The target was a bacterial hemoglobin-like protein.

Target sequence: MQTLYDQLGGEQKVRELADAFYDVMDTNERAKTIRALHPKNLDASREKFFMFLSGWLGGPPLYVNHFGHPRLRARHLPFPIGEKERDEWMLCMREAMNRVGLNDLVKAQLEGAFFRTADFMRNQG

Starting antibody Fv, numbered sequentially along each chain: VH: EVKLVESGGGLVKPGGSLKLSCAASGFTFSDYYMSWIRQTPEKRLEWVATILSDPSITYYPDSVKGRFTISKDNARNTLYLQMSSLRSGDTALYYCTRSRYYTSPLDVWGQGTTVTVSS VL: DVLMTQTPLSLPVSLGDQASISCRSSQSLRYYNGNNKLEWYLQKPGQSPKLLIYKGSNRFSGVPDRFSGSGSGTDFTLKISRVEAEDLGVYYCFQSLSYRYTFGSGTKLEIK

Predicted complex (target, then binder):
């Protein structure tokens, strides 16, 4: 059975995606609102996001095995997450998918899923 | 001066346990990824365990998963490797190493501590 | 896992010779940002491994310019332009592309 994890290119590509996502967030002026909600050092964020994406895409359930259920909405409640933050998140993810060289079909499949996940985190307005 | 010093090696029988320590100095220990790398009698280098700057995040190869536990004490600047269910194949010189990220070079190595598993 | 194939396993030289060591990986070590996740280490007799080259071609601090790294993707080469006695020992290539670190089997540089 071929998962999205396998289609992306397994561990390497999922890790590249997670790293590129935070590289964009750390450097792109259009993402500075959501960047401000993150710690100065992004190392733990990069690793946790890689672990989450691995299981989410059908690869090894690294996040669940280390931390249990992600509880994404509950974990984001302390932070102001509105439409601006969602859109900045999606900006980072779209650019990350481009930087790691995902083909257009894979990008299309993931964009909707990523948007629904990011939109689910909203707790403002 | 950045320095890593391993200790706790010794002779142990198959099935036994041993805890290795690595004392770190000269850098902000809590900011670094730490790894154990072992060198076999055949001089092959094998990765054994990694712990991230966030100590709740650890990685192991299948060959030691479930038998070895990496941990660290940031207050004491010390890395540990708890080994159990030891086998003859675990005989090696065990090095403590550091890196800024997992994708960064292992830029500092200790001198190693020898573990011998023999009946 | 990423397989690292290193050749030769033993490299006898005379002092002053040029030496060349090859490392091949079972998959590309090129990261999305263009960096090659390949390092070279030297382990001198009785010592721990020491970093020589990172990202395939960059000399680490304090490493003499007679050491050079080249290659990209799956094929990498370490060259020593004029071998000195202090260069003798075992050379290892290493990949950090995967969190499951792997090393080459080593190349022993020794006097003929």
């Amino acid at each position: 059975m071929q998962t999205l994890y396998d289609q992306l290119g397994g561990e390497q590509k999922v890790r590249e995606l997670a790293d590129a996502f935070y590289d964009v967030m750390d450097t792109n002026e259009r993402a500075k609102t959501i960047r401000a909600l993150h710690p100065k050092n992004l190392d733990a964020s990069r690793e946790k996001f890689f672990m989450f994406l691995s299981g989410w895409l059908g690869g090894p359930p690294l996040y669940v095995n280390h931390f249990g259920h992600p509880r994404l909405r509950a974990r984001h409640l302390p932070f102001p997450i509105g439409e601006k933050e969602r859109d900045e998140w999606m900006l980072c993810m779209r650019e990350a998918m481009n930087r790691v060289g995902l083909n257009d079909l894979v990008k299309a499949q993931l964009e909707g899923a990523f948007f629904r996940t990011a939109d689910f985190m909203r707790n403002q307005g | 001066e950045v320095k890593l010093v391993e200790s706790g090696g010794g002779l142990v029988k198959p099935g036994g346990s041993l805890k290795l320590s690595c004392a770190a100095s000269g850098f902000t220990f809590s900011d670094y990824y730490m790894s154990w790398i072992r060198q076999t009698p055949e001089k092959r280098l094998e990765w054994v365990a990694t712990i991230l700057s966030d100590p709740s995040i650890t990685y192991y190869p299948d060959s030691v998963k479930g038998r070895f536990t990496i941990s660290k004490d940031n207050a004491r600047n010390t890395l540990y490797l708890q080994m159990s269910s030891l086998r003859s194949g675990d005989t090696a010189l065990y090095y403590c190493t550091r890196s800024r990220y997992y994708t960064s070079p292992l830029d500092v190595w200790g001198q190693g501590t020898t573990v011998t598993v023999s009946s | 896992d990423v397989l690292m194939t290193q050749t030769p396993l033993s490299l006898p030289v005379s002092l002053g010779d040029q030496a060349s060591i090859s490392c091949r990986s079972s998959q590309s070590l090129r990261y999305y940002n263009g960096n090659n996740k390949l390092e070279w280490y030297l382990q001198k007799p009785g010592q721990s491994p020491k970093l020589l080259i990172y990202k395939g071609s960059n000399r680490f601090s304090g490493v003499p310019d007679r050491f050079s790294g080249s290659g990209s993707g799956t094929d990498f080469t370490l060259k020593i332009s004029r071998v000195e006695a202090e260069d003798l020992g075992v050379y290892y290539c290493f990949q950090s592309l995967s969190y499951r670190y792997t090393f080459g089997s080593g190349t022993k540089l020794e006097i003929k």

Every structure and binding outcome described here was computed rather than measured.

## Trial 1: Heavy 52, 56 and 57

Heavy Leu52→Arg, Ser56→Ala and Ile57→Lys caused a large predicted loss against the starting design, which remained the baseline. In CDR-H2, Leu52 had rested against target Glu47, and Ile57 against target Glu47, Lys48, Met51 and Phe67. The mutant could not be placed reliably, so its contacts were unknown. Charged side chains may have suited this partly hydrophobic patch poorly.

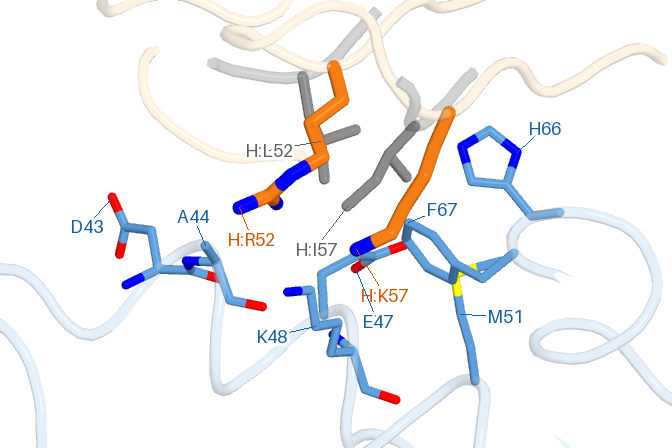
Heavy Ile57→Lys and Leu52→Arg near target Glu47, Lys48, Met51 and Phe67, with old side chains gray, new ones orange and target residues blue. Throughout, dashed lines are the polar contacts of just the one model drawn; a bond that most other predictions lack is treated as absent in the text.

## Trial 2: Heavy 59, 101 and 102

With heavy Tyr59→Lys, Tyr101→Lys and Tyr102→Arg, predicted affinity rose, and all three entered the baseline. Lys59 replaced hydrogen bonds to target Arg15 and Glu47 with a salt bridge to Glu47. In CDR-H3, Arg102 gave up a hydrogen bond to target Arg15 and paired with target Asp19, while Lys101 lost the tyrosine's contact with target Asp43. The salt bridges apparently outweighed the cost of placing positive charges near target Arg15 and Arg46.

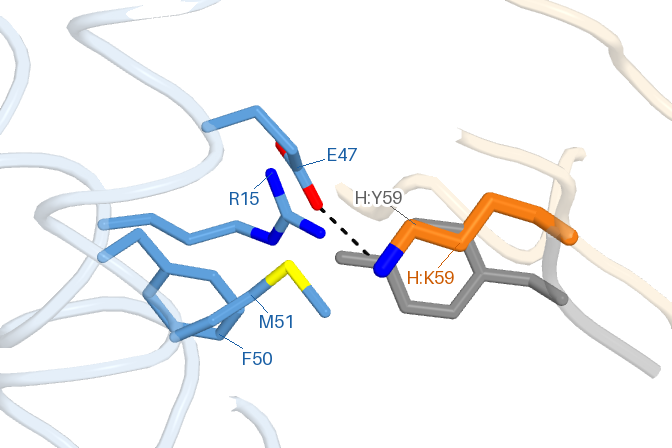
Heavy Tyr59→Lys beside target Arg15, Glu47, Phe50 and Met51.

## Trial 3: Heavy 53 and light 98

Heavy Ser53→Gln with light Ser98→Gly was predicted to be advantageous, and both were kept. Ser53 had only grazed target Asn41 and Asp43, whereas the longer glutamine hydrogen-bonded to Asp43. Heavy Lys101 also formed a salt bridge with that aspartate. Light position 98 made no stable contact before or after, so its contribution was unclear.

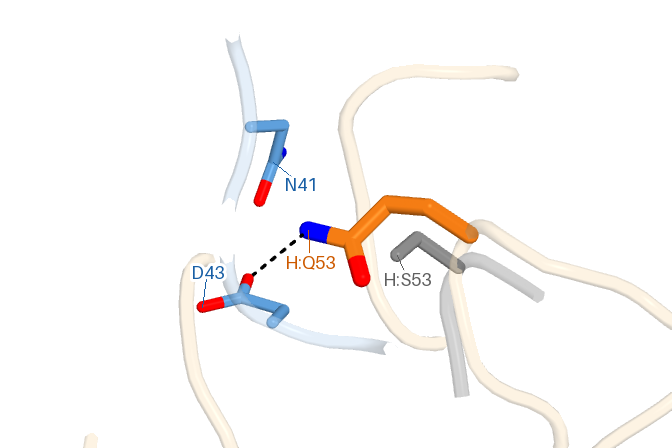
Heavy Ser53→Gln beside target Asn41 and Asp43.

## Trial 4: Heavy 33

Heavy Tyr33→Arg increased predicted affinity and joined the baseline. The CDR-H1 tyrosine had merely leaned on target Asp43, but arginine formed a salt bridge with it, and the backbone of heavy Asp31 gained a hydrogen bond to target Asn41. Because this mutation came alone, the gain belonged to it, most plausibly through charge complementarity.

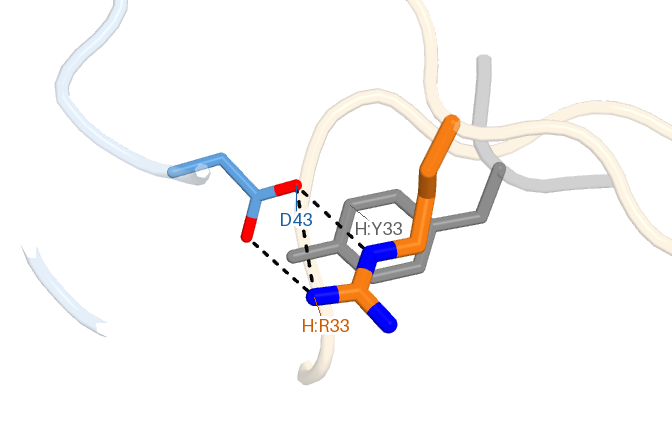
Heavy Tyr33→Arg beside target Asp43.

## Trial 5: Heavy 53 and light 32

The pair heavy Gln53→Gly and light Tyr32→Trp underperformed in silico and was discarded. Glycine gave up the contact with target Asp43. In CDR-L1, tryptophan still covered target Glu16, Ala20, Arg99 and Val100, but lost the hydrogen bond to target Asp23 and a backbone hydrogen bond to Glu16. A larger ring seemed a poor substitute for those polar contacts, although either mutation could have been responsible.

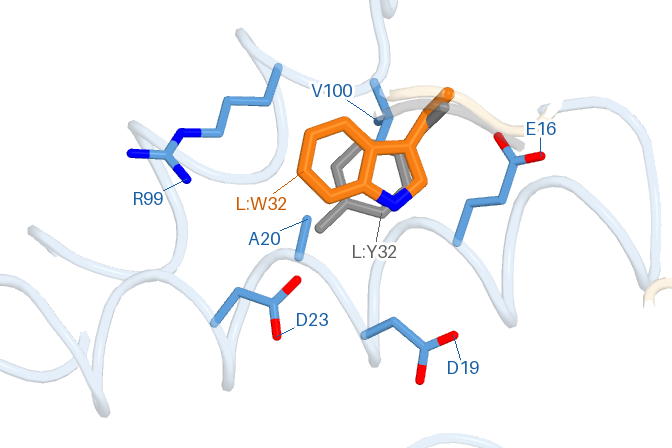
Light Tyr32→Trp among target Glu16, Ala20, Asp23, Arg99 and Val100.

## Trial 6: Light 30, 31 and 32

Predicted affinity fell with light Arg30→Lys, Tyr31→Asn and Tyr32→Phe, leaving the baseline unchanged. Arg30 had been peripheral, but Tyr31 had lain against target Glu16 and Asp19 and hydrogen-bonded to the latter. Neither replacement held a steady contact. Phe32 retained much of the packing, but without a hydroxyl it lost the bond to target Asp23. The tyrosines probably served by combining a broad ring with a hydrogen-bond donor.

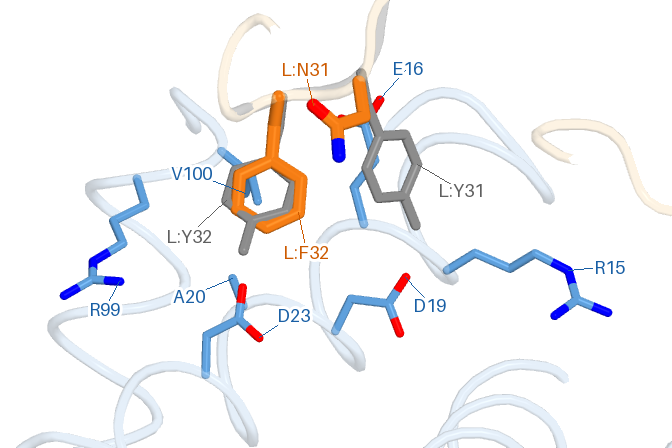
Light Tyr32→Phe and Tyr31→Asn near target Glu16, Asp19, Ala20 and Asp23.

## Trial 7: Heavy 53 and 57, light 98

Heavy Gln53→Ser, heavy Ile57→Leu and light Gly98→Ser gave a predicted gain and became the baseline. The serines reversed trial 3, sacrificing the glutamine's bond to target Asp43. Ile57 had by now been touching only target Lys48 and Phe67; leucine also reached Glu47, Met51 and His66, and neighboring heavy Ser56 added a hydrogen bond to His66. Leucine's different branching may have fitted this patch better, though it was not tested alone.

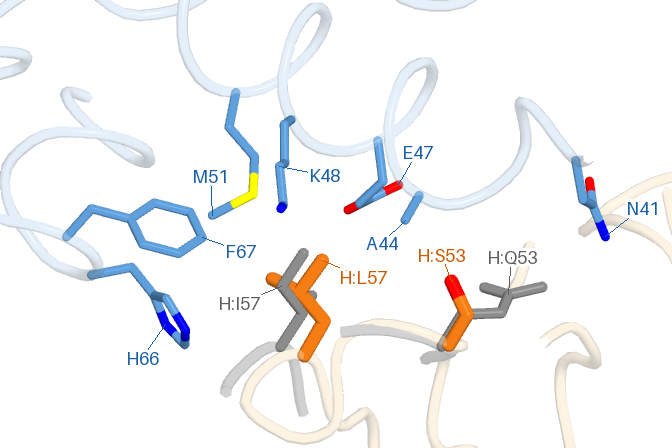
Heavy Ile57→Leu and Gln53→Ser with target Ala44, Glu47, Lys48, Met51, His66 and Phe67.

## Trial 8: Heavy 57 and light 32

Heavy Leu57→Phe with light Tyr32→Thr was predicted to be severely damaging and was rejected. Phenylalanine kept leucine's partners and added target Ala44, but heavy Asp54 lost its salt bridge to target Lys48. The short threonine touched only target Glu16, abandoning Ala20, Asp23, Arg99 and Val100. Both the vacated surface and the disturbed CDR-H2 could have contributed.

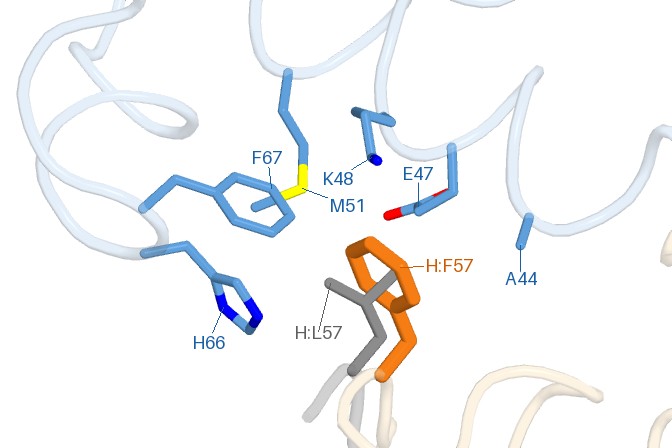
Heavy Leu57→Phe against target Ala44, Glu47, Lys48, Met51, His66 and Phe67.

## Trial 9: Heavy 53 and 102

Predicted affinity decreased after heavy Ser53→Leu and Arg102→Tyr, so neither was kept. Leucine made new contact with target Asn41 and Asp43. Tyr102, however, lost arginine's salt bridge to target Asp19 and its backbone hydrogen bond to target Asp43. Added packing and relief from the like charge of target Arg15 apparently did not compensate.

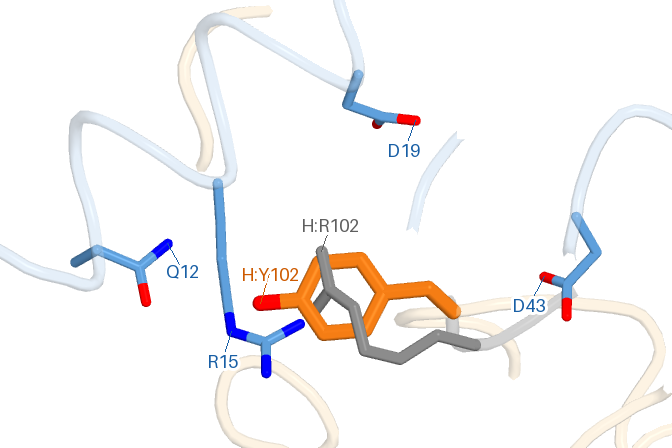
Heavy Arg102→Tyr near target Arg15, Asp19 and Asp43.

## Trial 10: Heavy 53 and light 31

A predicted loss followed heavy Ser53→Ile and light Tyr31→Phe, and the baseline stood. Phenylalanine preserved the ring contacts with target Glu16 and Asp19 but could not hydrogen-bond to Asp19. Isoleucine settled against target Asn41 and Ala44, while the backbone of heavy Arg100 lost its bond to Asn41. Either missing hydrogen bond might explain the result.

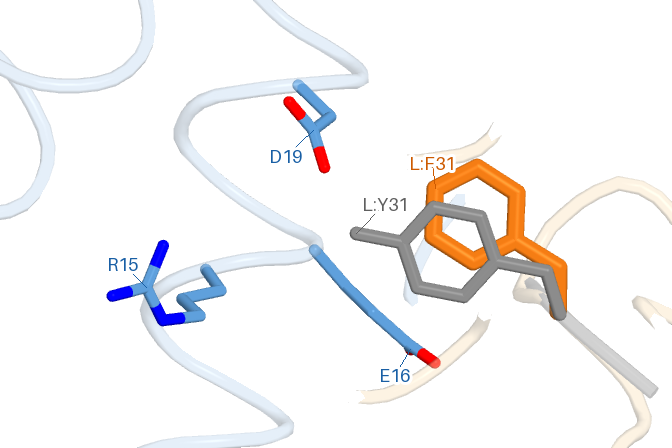
Light Tyr31→Phe beside target Arg15, Glu16 and Asp19.

## Trial 11: Heavy 33, light 31 and 97

Heavy Arg33→Asn, light Tyr31→Leu and light Leu97→Val lowered predicted affinity sharply and were dropped. Asparagine offered neutral hydrogen bonds to target Asn41 and Asp43 in place of the salt bridge. Leu31 failed to keep the contacts with target Glu16 and Asp19, and Val97 lost a marginal one with target Gln12. Weakening both chains' hold on acidic residues was the likely cost.

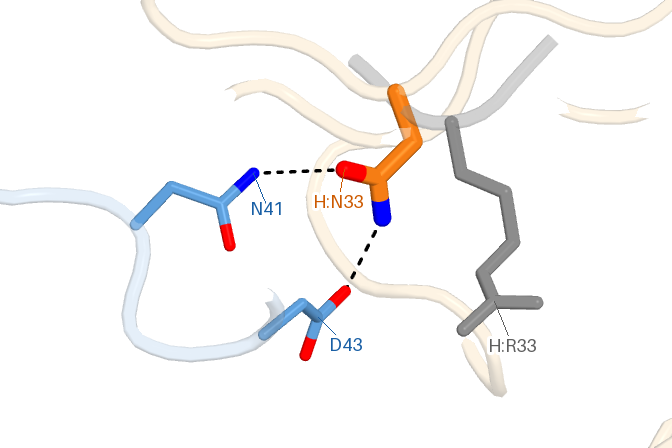
Heavy Arg33→Asn beside target Asn41 and Asp43.

## Trial 12: Heavy 33, 102 and 104

The variant with heavy Arg33→Tyr, Arg102→Tyr and Ser104→Ile underperformed heavily in silico and was set aside. Tyr33 still touched target Asp43, and Tyr102 lay against target Asp19 and Arg46, but the arginines' salt bridges were gone. Position 104 stayed off the target. In line with trial 4, aromatic contact seemed unable to replace charge pairing.

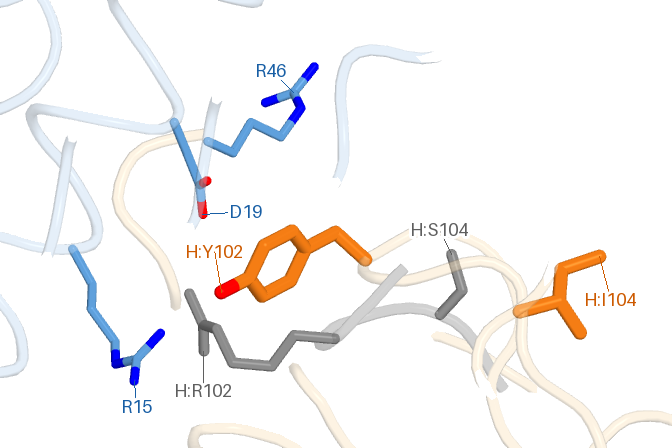
Heavy Arg102→Tyr and Ser104→Ile with target Arg15, Asp19 and Arg46, the old binder superposed on the new pose.

## Trial 13: Heavy 33, 102 and 104 again

Heavy Arg33→Tyr, Arg102→Asn and Ser104→Val produced a large predicted loss and were not retained. Tyr33 again lay against target Asp43, Asn102 only brushed target Asp19 and Arg46, and Val104 made no lasting contact. A small polar residue at 102 thus offered no rescue, suggesting that the missing charges mattered more than tyrosine's bulk.

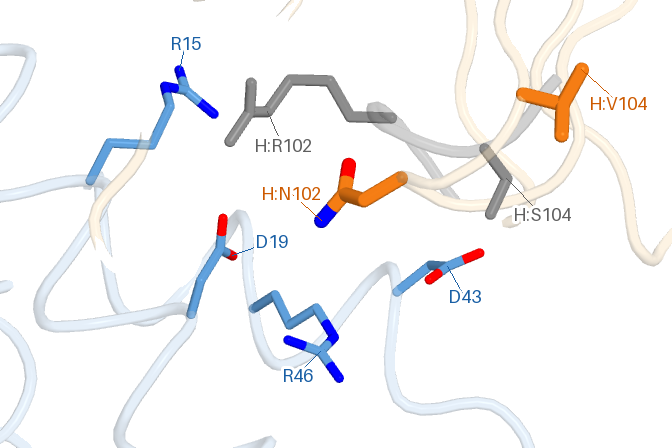
Heavy Arg102→Asn and Ser104→Val with target Arg15, Asp19, Asp43 and Arg46.

## Trial 14: Heavy 33 and 57, light 56

With heavy Arg33→His, heavy Leu57→Phe and light Gly56→Ala, predicted affinity fell steeply, and the baseline held. Histidine, usually uncharged, hydrogen-bonded to target Asp43 without a salt bridge. Phe57 gained target Ala44 but lost Met51 and His66, while light position 56 remained out of contact. As in trial 8, heavy Asp54 parted from target Lys48, hinting that the ring crowded the loop.

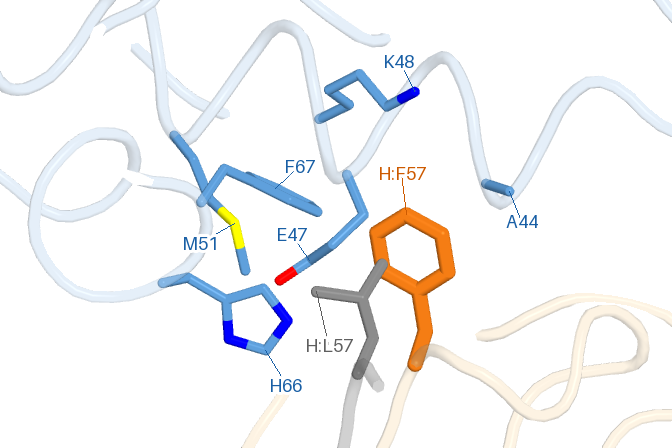
Heavy Leu57→Phe among target Ala44, Glu47, Lys48, Met51, His66 and Phe67.

## Trial 15: Heavy 33 and 52, light 32

Heavy Arg33→Tyr, heavy Leu52→Met and light Tyr32→Lys were predicted to be strongly damaging and were discarded. Met52 preserved the contact with target Glu47, but Tyr33 scarcely reached target Asp43, and heavy Asp54 lost its pairing with target Lys48. Lys32 formed a salt bridge with target Asp19, yet approached target Arg46 and left Ala20, Asp23, Arg99 and Val100. The new ion pair evidently could not offset these combined losses.

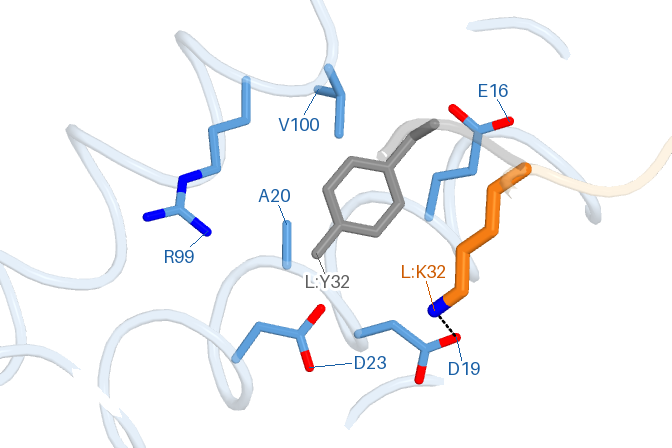
Light Tyr32→Lys near target Glu16, Asp19, Ala20, Asp23, Arg99 and Val100.

## Trial 16: Light 31

Light Tyr31→His was predicted to be tolerated, with essentially no change, and the baseline kept its tyrosine. Histidine lost contact with target Glu16 but still lay against target Asp19 and hydrogen-bonded to it. Unlike asparagine, phenylalanine and leucine here, it preserved that bond, suggesting that a ring with a donor was what this position needed.

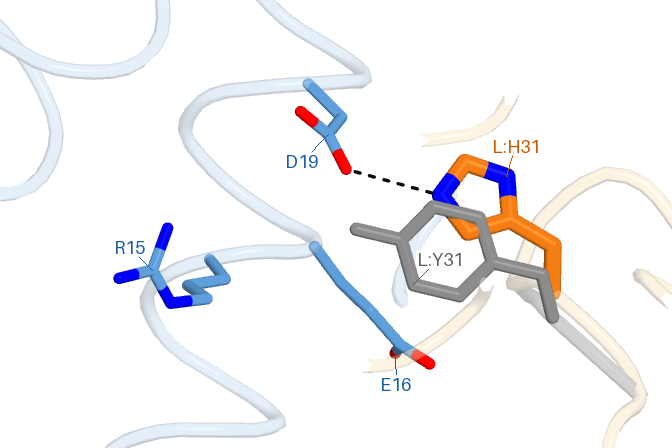
Light Tyr31→His beside target Arg15, Glu16 and Asp19.

## What the predictions favored

The best design came from trial 7. It carried heavy Tyr33→Arg, Ile57→Leu, Tyr59→Lys, Tyr101→Lys and Tyr102→Arg, had a confidently modelled interface, and far outperformed the starting design in silico.

Final sequences: VH: EVKLVESGGGLVKPGGSLKLSCAASGFTFSDYRMSWIRQTPEKRLEWVATILSDPSLTKYPDSVKGRFTISKDNARNTLYLQMSSLRSGDTALYYCTRSRKRTSPLDVWGQGTTVTVSS VL: DVLMTQTPLSLPVSLGDQASISCRSSQSLRYYNGNNKLEWYLQKPGQSPKLLIYKGSNRFSGVPDRFSGSGSGTDFTLKISRVEAEDLGVYYCFQSLSYRYTFGSGTKLEIK

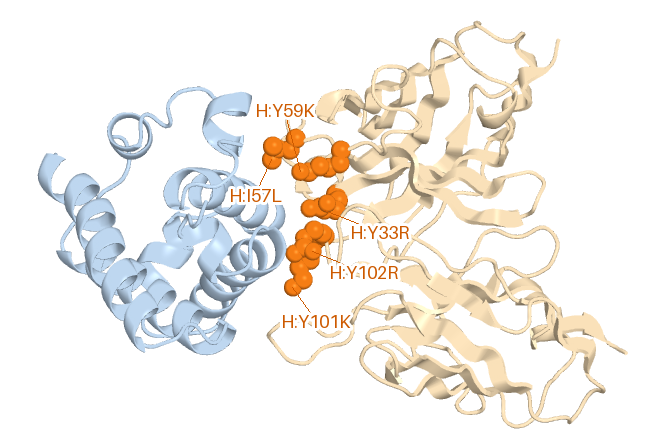
The final complex, with the target pale blue, the binder pale orange and side chains that differ from the start as orange spheres.

The predictions favored positive side chains placed against particular target carboxylates: heavy Arg33 at Asp43, heavy Lys59 at Glu47 and heavy Arg102 at Asp19. Only Arg33 was tested alone. In CDR-H2, they favored aliphatic heavy Leu52 against target Glu47 and heavy Leu57 against the patch around target Met51 and Phe67, with heavy Asp54 paired to target Lys48 and heavy Ser56 bonded to target His66. On the light chain, they favored rings that donate hydrogen bonds: tyrosine or histidine at 31 for target Asp19, and tyrosine at 32 to cover target Ala20 and Val100 while reaching Asp23.

The changes to avoid, all judged in combination with others, were neutral replacements for heavy Arg33 or Arg102, positive charges at heavy 52 and 57, phenylalanine at heavy 57, bulky hydrophobic residues at heavy 53, and substitutions that broke the hydrogen bonds of light 31 and 32.